The binder covered a largely helical face of tetratricopeptide repeat protein 26, where aromatic and aliphatic side chains lay among small glycines and scattered charged and polar groups. Every structure and binding outcome described here was predicted from a modelled interface, not measured.

Target sequence: MNSKPQQAWELYQSMETSSESFSLLQLLANDCYKMGQFMYAARAFDLLEKMDANPEYWEGKRGACVGTFQRVLAGKEEPECLREILDMLKTTSHSQAESISKVIRGWCKDKKISIP

Starting minibinder, 94 residues: SKEAIKEFIEYAARVLGEDDDFDEDDLEVLAEIFFIAMLIYDFDDDDIDEIFDILEEYGLDIDVFYSFFLRRWRRYGGDEEFLERVRREYLRRR

Modelled complex:
């Protein structure tokens, strides 16, 4: 079950940039989000946002970053993912990125959760 | 744990809701946090009631919150039974 997002991600990485690879990335982003595979969804939406300034890609990235954090809190995701999602939030000038980063960093500080 | 997530939701509502610059973008973030928690954990009716209590405690407009929650649902889908339970609690408070 959980190997499908990794396989799809590896397929995307093996492809040259094209309309086909862009379509795969969109499918990967949305399907991973719906499946709760938020780290893969975040990576996919982050790339999509960089390719096209479509606000829907930010919205997907926003939710996937929140989801990755919440999965870390649930013990379902590696804490190393925290650095990755916080870095992704820095590449966006959207005010919501600052709000989310503020909440995550404040929570981690209060709970003494190390951000690798 | 489900308790850690509920504590995080309350923390987020407090941090964002008590900010003098609080706006609809921040409320959208809170709605996203709640929606995502729904996808990760099995919240019961008491949990949902508690979340709406938190929103109202911090003076957050539940009509606007619910509108953003539905928008996230329509885009990314989730458990229909849970969405109906959230809808019922929202309507109970209107």
């Amino acid at each position: 079950m959980n190997s499908k997002p990794q396989q799809a991600w590896e397929l995307y990485q093996s492809m040259e940039t094209s309309s086909e690879s862009f379509s795969l990335l969109q499918l990967l982003a949305n399907d991973c989000y719906k499946m709760g595979q938020f780290m893969y969804a975040a990576r996919a939406f982050d790339l999509l946002e960089k390719m096209d300034a479509n606000p829907e890609y930010w919205e997907g990235k926003r939710g996937a970053c929140v989801g990755t954090f919440q999965r870390v809190l649930a013990g379902k995701e590696e804490p190393e993912c925290l650095r990755e999602i916080l870095d992704m939030l820095k590449t966006t000038s959207h005010s919501q990125a600052e709000s989310i980063s503020k909440v995550i960093r404040g929570w981690c500080k209060d709970k003494k959760i190390s951000i690798p | 744990s489900k308790e850690a997530i509920k504590e995080f939701i309350e923390y987020a509502a407090r941090v964002l809701g008590e900010d003098d610059d609080f706006d609809e973008d921040d409320l959208e973030v809170l709605a996203e946090i709640f929606f995502i928690a729904m996808l990760i954990y099995d919240f019961d009716d008491d949990d949902i009631d508690e979340i709406f209590d938190i929103l109202e405690e911090y003076g957050l407009d539940i009509d606007v919150f619910y509108s953003f929650f539905l928008r996230r649902w329509r885009r990314y889908g989730g458990d229909e039974e849970f969405l109906e339970r959230v809808r019922r609690e929202y309507l109970r408070r209107r």

Each step made one or more substitutions in the binder and was compared with the parent, the best design up to that point.

Step 1 introduced p.Val15Ile in helix 1, where valine rested against target Lys102. The variant scored level with the parent and was not kept. Isoleucine met the same lysine, so its extra carbon apparently added little.

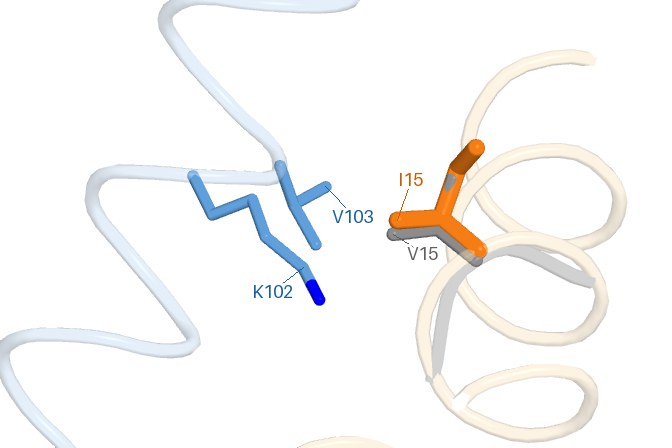
Binder p.Val15Ile, with the old side chain in gray, the new one in orange, and target Lys102 and Val103 in blue. These views use one predicted model apiece and draw its polar contacts as dashes; the text goes by what most predictions agree on, which may be fewer bonds.

In step 2, p.Arg75Tyr replaced a helix 4 arginine lying against target Glu56. The prediction hardly moved, and arginine stayed. Tyrosine found no stable partner, suggesting that the original contact contributed little.

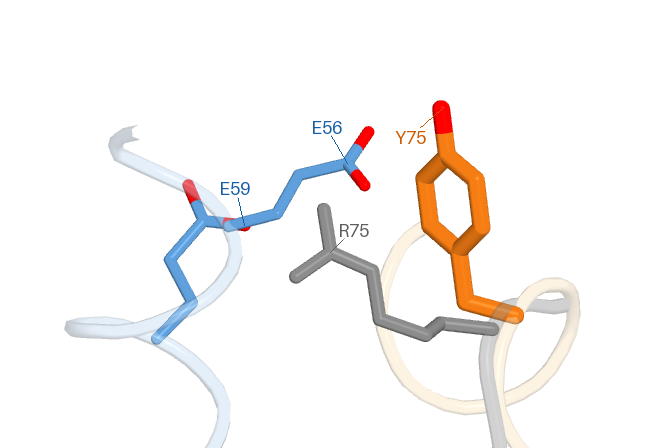
Binder p.Arg75Tyr with target Glu56 and Glu59.

Step 3, p.Glu7Phe, altered a helix 1 glutamate that touched target Trp107 and formed a salt bridge with Lys111. The modelled interaction was essentially unchanged, and the parent stood. Phenylalanine only grazed the tryptophan, so the salt bridge seemed dispensable.

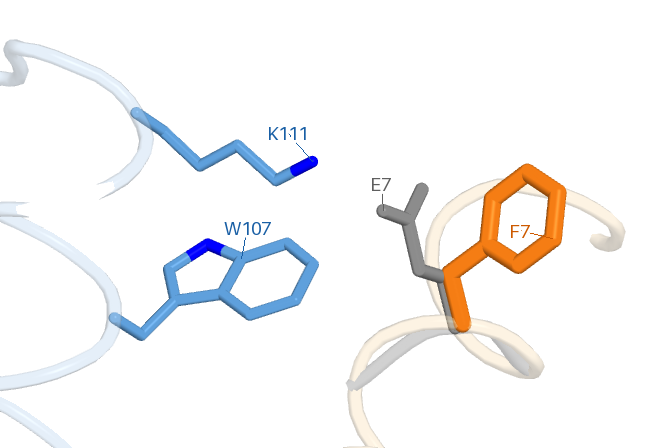
Binder p.Glu7Phe with target Trp107 and Lys111.

Step 4 combined p.Val29Met and p.Tyr76Thr. The valine, in helix 2, contacted target Gln96 and Ile100, and the tyrosine, in helix 4, target Tyr33 and Phe45. This pair came out behind in the prediction and was dropped. Methionine exchanged Gln96 for Ser99, while threonine lost Phe45. Either a poorer fit of the long, flexible methionine or removal of the aromatic ring could have been responsible.

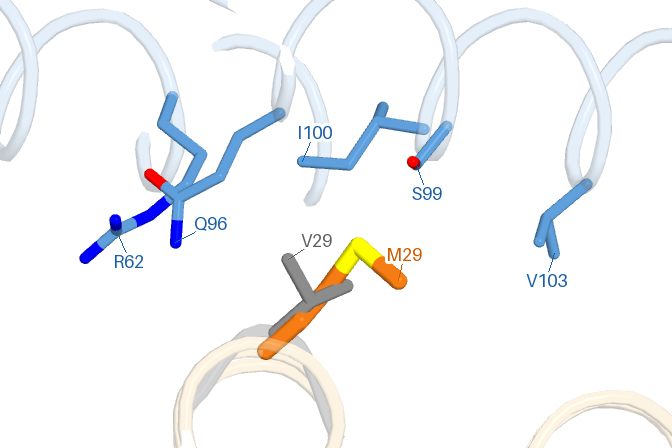
Binder p.Val29Met with target Gln96, Ser99 and Ile100.

Step 5 paired p.Tyr11Trp with p.Glu32His. In helix 1, the tyrosine lay over target Val103, Gly106 and Trp107, hydrogen-bonding to the tryptophan's backbone. In helix 2, the glutamate formed a salt bridge with target Arg62, hydrogen-bonded to Tyr33 and touched Gly63. The variant was a much poorer predicted binder and was discarded. The new tryptophan left Val103 and bonded to target Asp110, while histidine met Gly63 and Val66 without pairing with Arg62. Losing that charge pair was a plausible cause, though the bulkier ring at position 11 may have contributed.

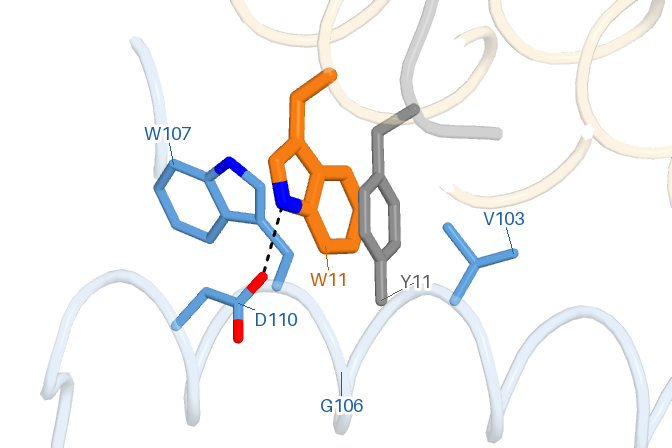
Binder p.Tyr11Trp with target Val103, Gly106, Trp107 and Asp110.

Step 6, p.Glu32Asp, shortened the same acidic partner of target Arg62. It scored about the same as the parent and was not adopted. Aspartate preserved the salt bridge but gave up Tyr33 and Gly63, implying that charge mattered more here than reach.

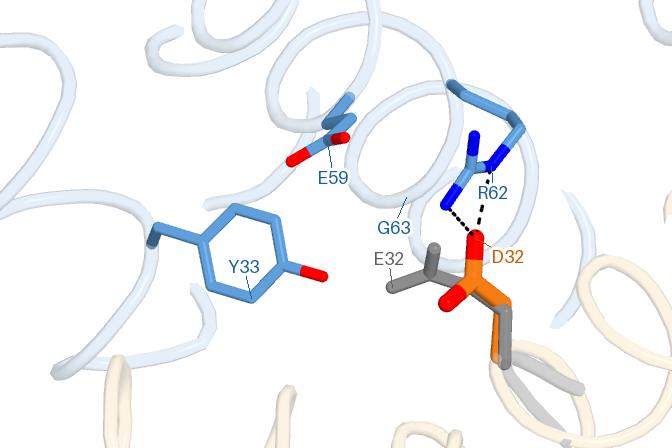
Binder p.Glu32Asp with target Tyr33, Arg62 and Gly63.

In step 7, p.Val29Glu and p.Glu32Lys changed the valine beside target Gln96 and Ile100 and the glutamate beside Arg62. The modelled interaction became far weaker, and neither was retained. The binder could not be placed reliably, leaving its contacts unknown. Lysine may have repelled Arg62, and burying a carboxylate against Ile100 would also have been costly.

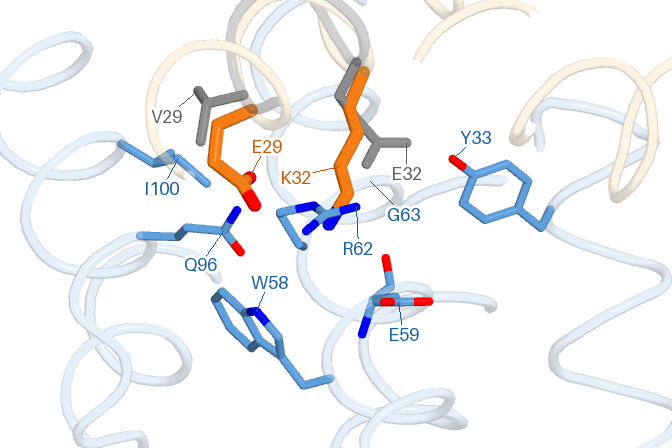
Binder p.Val29Glu and p.Glu32Lys, laid onto the parent's pose, with target Arg62, Gln96 and Ile100.

Step 8 made p.Tyr11Ala at the ring covering target Val103, Gly106 and Trp107. The prediction showed no real difference, so tyrosine remained. Alanine reached only Trp107, and binder Glu18 took over from Asp19 in pairing with target Lys102. Either the ring contributed little or adjustments elsewhere offset its loss.

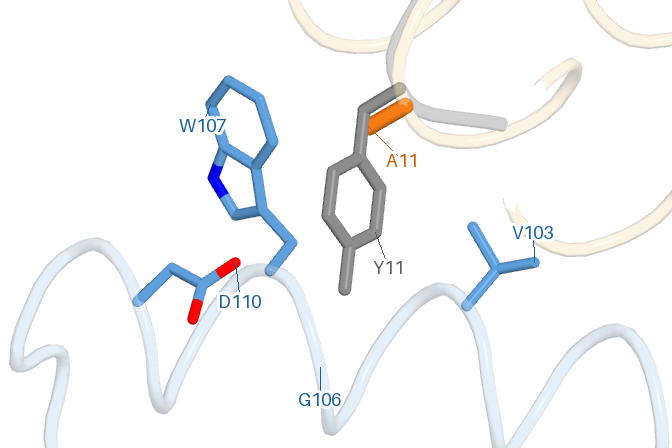
Binder p.Tyr11Ala with target Val103, Gly106 and Trp107.

Step 9 brought together p.Ile36Leu and p.Tyr76Phe. The helix 2 isoleucine sat among target Tyr33, Phe38, Gly63, Val66 and Gln70, and the tyrosine against Tyr33 and Phe45. The variant came out even with the parent and was set aside. Leucine occupied much the same site, trading Gln70 for Gly67, and phenylalanine still met Tyr33. Similar hydrophobic bulk probably preserved the fit, although opposing effects could have cancelled.

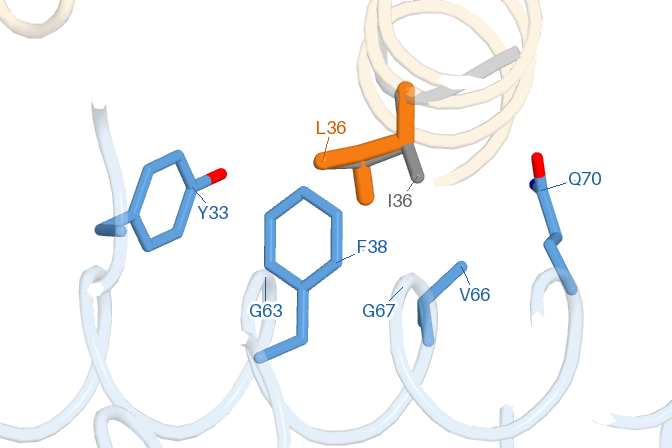
Binder p.Ile36Leu with target Tyr33, Phe38, Val66 and Gly67.

Step 10 introduced p.Glu32Arg and p.Ile33His in helix 2. The glutamate paired with target Arg62, while the isoleucine touched Val66 and hydrogen-bonded through its backbone to Gln70. The design scored far below the parent and was rejected. No dependable binding arrangement emerged. Repulsion between arginines and a polar ring against valine were both possible explanations.

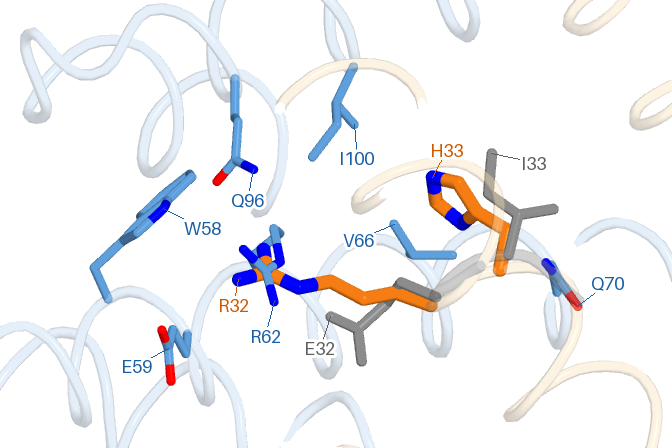
Binder p.Glu32Arg and p.Ile33His, laid onto the parent's pose, with target Arg62, Val66 and Gln70.

Step 11, p.Ala12Arg, replaced a helix 1 alanine that just brushed target Val103. It came out far behind in the prediction, and alanine was kept. The binder's placement became uncertain, perhaps because a long, charged side chain could not fit where a methyl group had sat. Slight contact did not necessarily mean spare room.

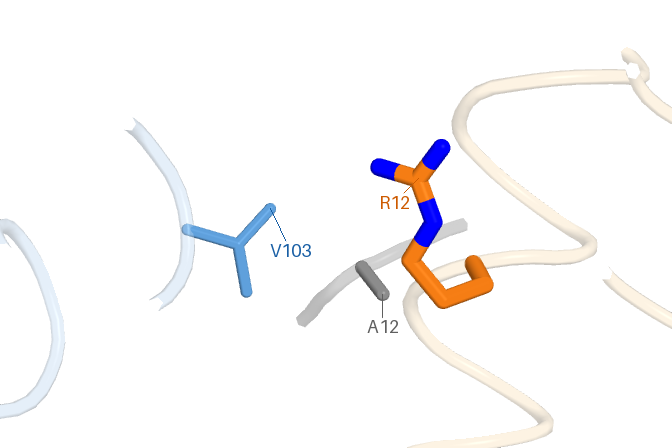
Binder p.Ala12Arg with target Val103.

In step 12, p.Ala12Ile and p.Glu32Ser altered the neighbours of target Val103 and Arg62, respectively. The result was a far poorer predicted binder and was not carried forward. With no trustworthy model of the complex, crowding by isoleucine and loss of the salt bridge remained conjectures that this pair could not separate.

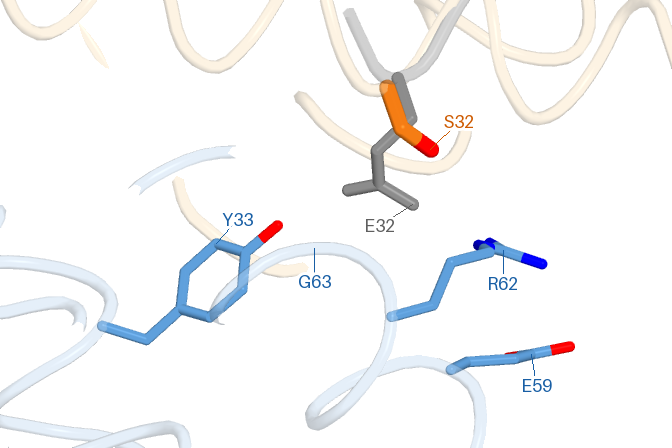
Binder p.Glu32Ser, laid onto the parent's pose, with target Tyr33, Arg62 and Gly63.

Step 13 combined p.Val29Ile, facing target Gln96 and Ile100, with p.Tyr76Phe, facing target Tyr33 and Phe45. The modelled interaction grew stronger, and this variant became the parent. Both residues kept their partners, and phenylalanine also reached target Lys34. Isoleucine may have filled the site more fully while preserving valine's branched shape, which methionine lacked. Phenylalanine had brought no evident gain in step 9, but neither substitution was tested alone, so the credit belonged to the pair.

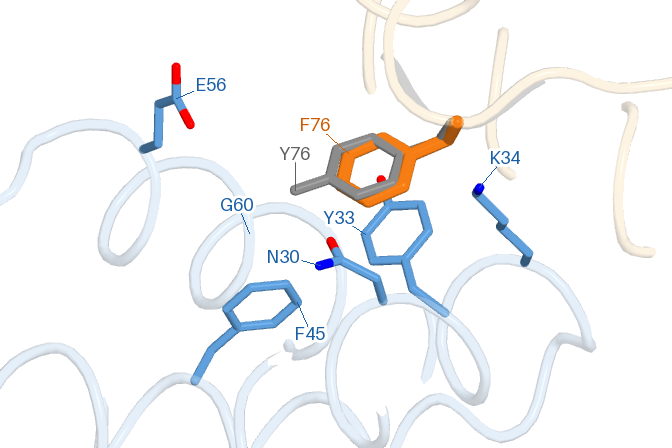
Binder p.Tyr76Phe with target Tyr33, Lys34 and Phe45.

Step 14 added p.Gly77Val at a helix 4 position with no persistent target contact. It scored above the new parent and replaced it. Valine made no lasting contact either, and although binder Ile36 shifted from target Gly67 to Tyr33, the contacts offered no clear explanation. Replacing a flexible glycine may have steadied the helix.

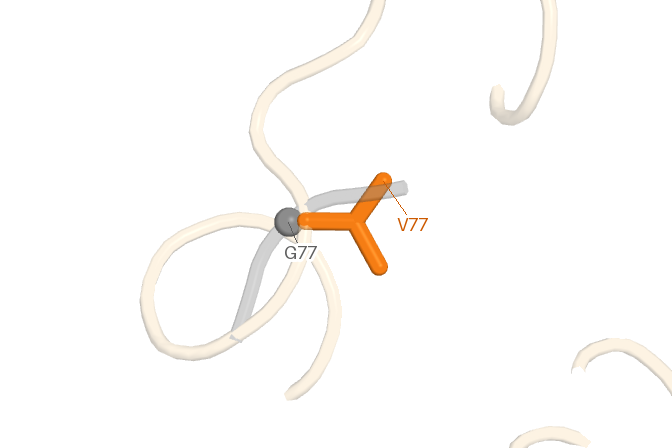
Binder p.Gly77Val, with no target residue near enough to be drawn.

Step 15 made p.Glu32Thr and p.Ile40Val in helix 2. The glutamate paired with target Arg62 and touched Gly63, while the isoleucine contacted target Phe38, Gly67, Gln70 and Arg71. The modelled interaction weakened, and the parent stood. Threonine offered Arg62 a hydrogen bond in place of the salt bridge, and valine no longer reached Phe38 or Gly67. Either loss could have accounted for the decline.

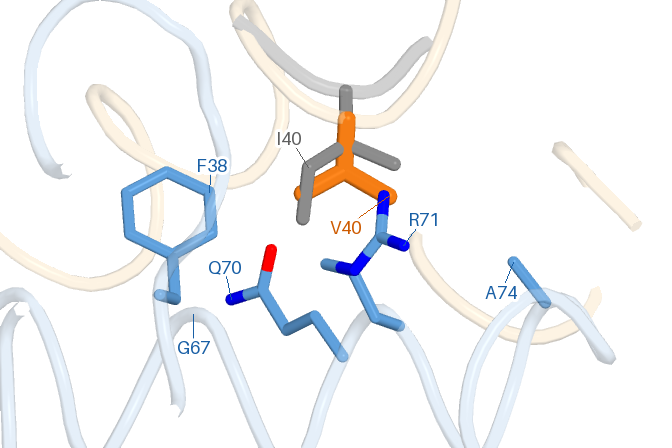
Binder p.Ile40Val with target Phe38, Gly67, Gln70 and Arg71.

In step 16, p.Leu39Gln replaced a helix 2 leucine in light contact with target Tyr33 and Phe38. The variant scored below the parent and was dropped. Glutamine skimmed the same rings and Lys34, so the contacts explained little. A polar amide may have suited this aromatic patch less well.

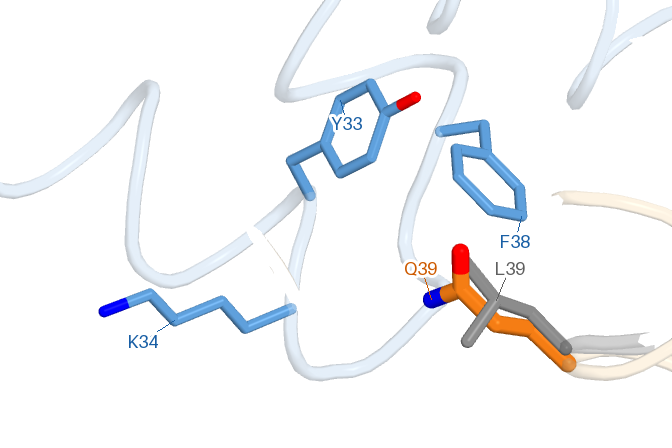
Binder p.Leu39Gln with target Tyr33, Lys34 and Phe38.

The best design overall came from step 14 and carried p.Val29Ile, p.Tyr76Phe and p.Gly77Val. It was a better predicted binder than the starting design, with a confidently modelled interface.

Final sequence: SKEAIKEFIEYAARVLGEDDDFDEDDLEILAEIFFIAMLIYDFDDDDIDEIFDILEEYGLDIDVFYSFFLRRWRRFVGDEEFLERVRREYLRRR

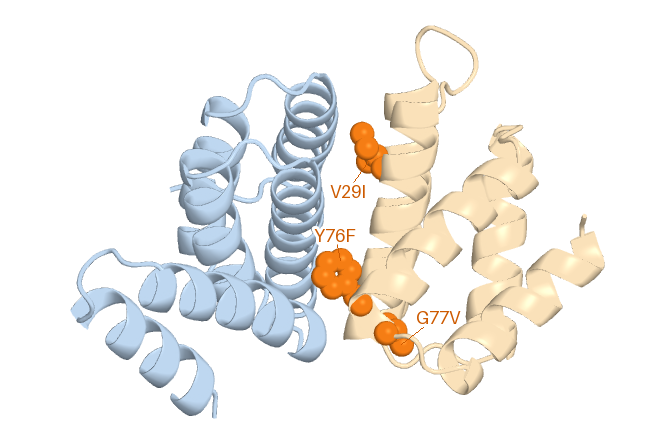
The final complex, with the target in pale blue, the binder in pale orange and the side chains that differ from the start as orange spheres.

Taken together, the predictions favoured a binder whose helix 2 laid hydrophobic side chains along the target: Ile29 against target Ile100, and Ile36 and Ile40 around target Phe38 and Gln70, with Leu39 alongside. They also favoured an acid at binder position 32, opposite target Arg62. Aspartate served as well as glutamate, whereas every variant lacking the acid fell behind, though each carried a second substitution. In helix 4, the preferred designs had an aromatic ring at position 76, against target Tyr33, and valine rather than glycine at 77.

In helix 1, binder Phe8 lay among target Phe69, Leu73, Val103 and Trp107 but was never varied, while positions 7, 11 and 15 tolerated the single substitutions tried. The predictions argued against arginine in place of the small Ala12 and against glutamine at 39. On the less direct evidence of paired substitutions, they also discouraged extra bulk at 12, a neutral or positive residue at 32, charged or polar groups at 29 and 33, and smaller side chains at 40 and 76.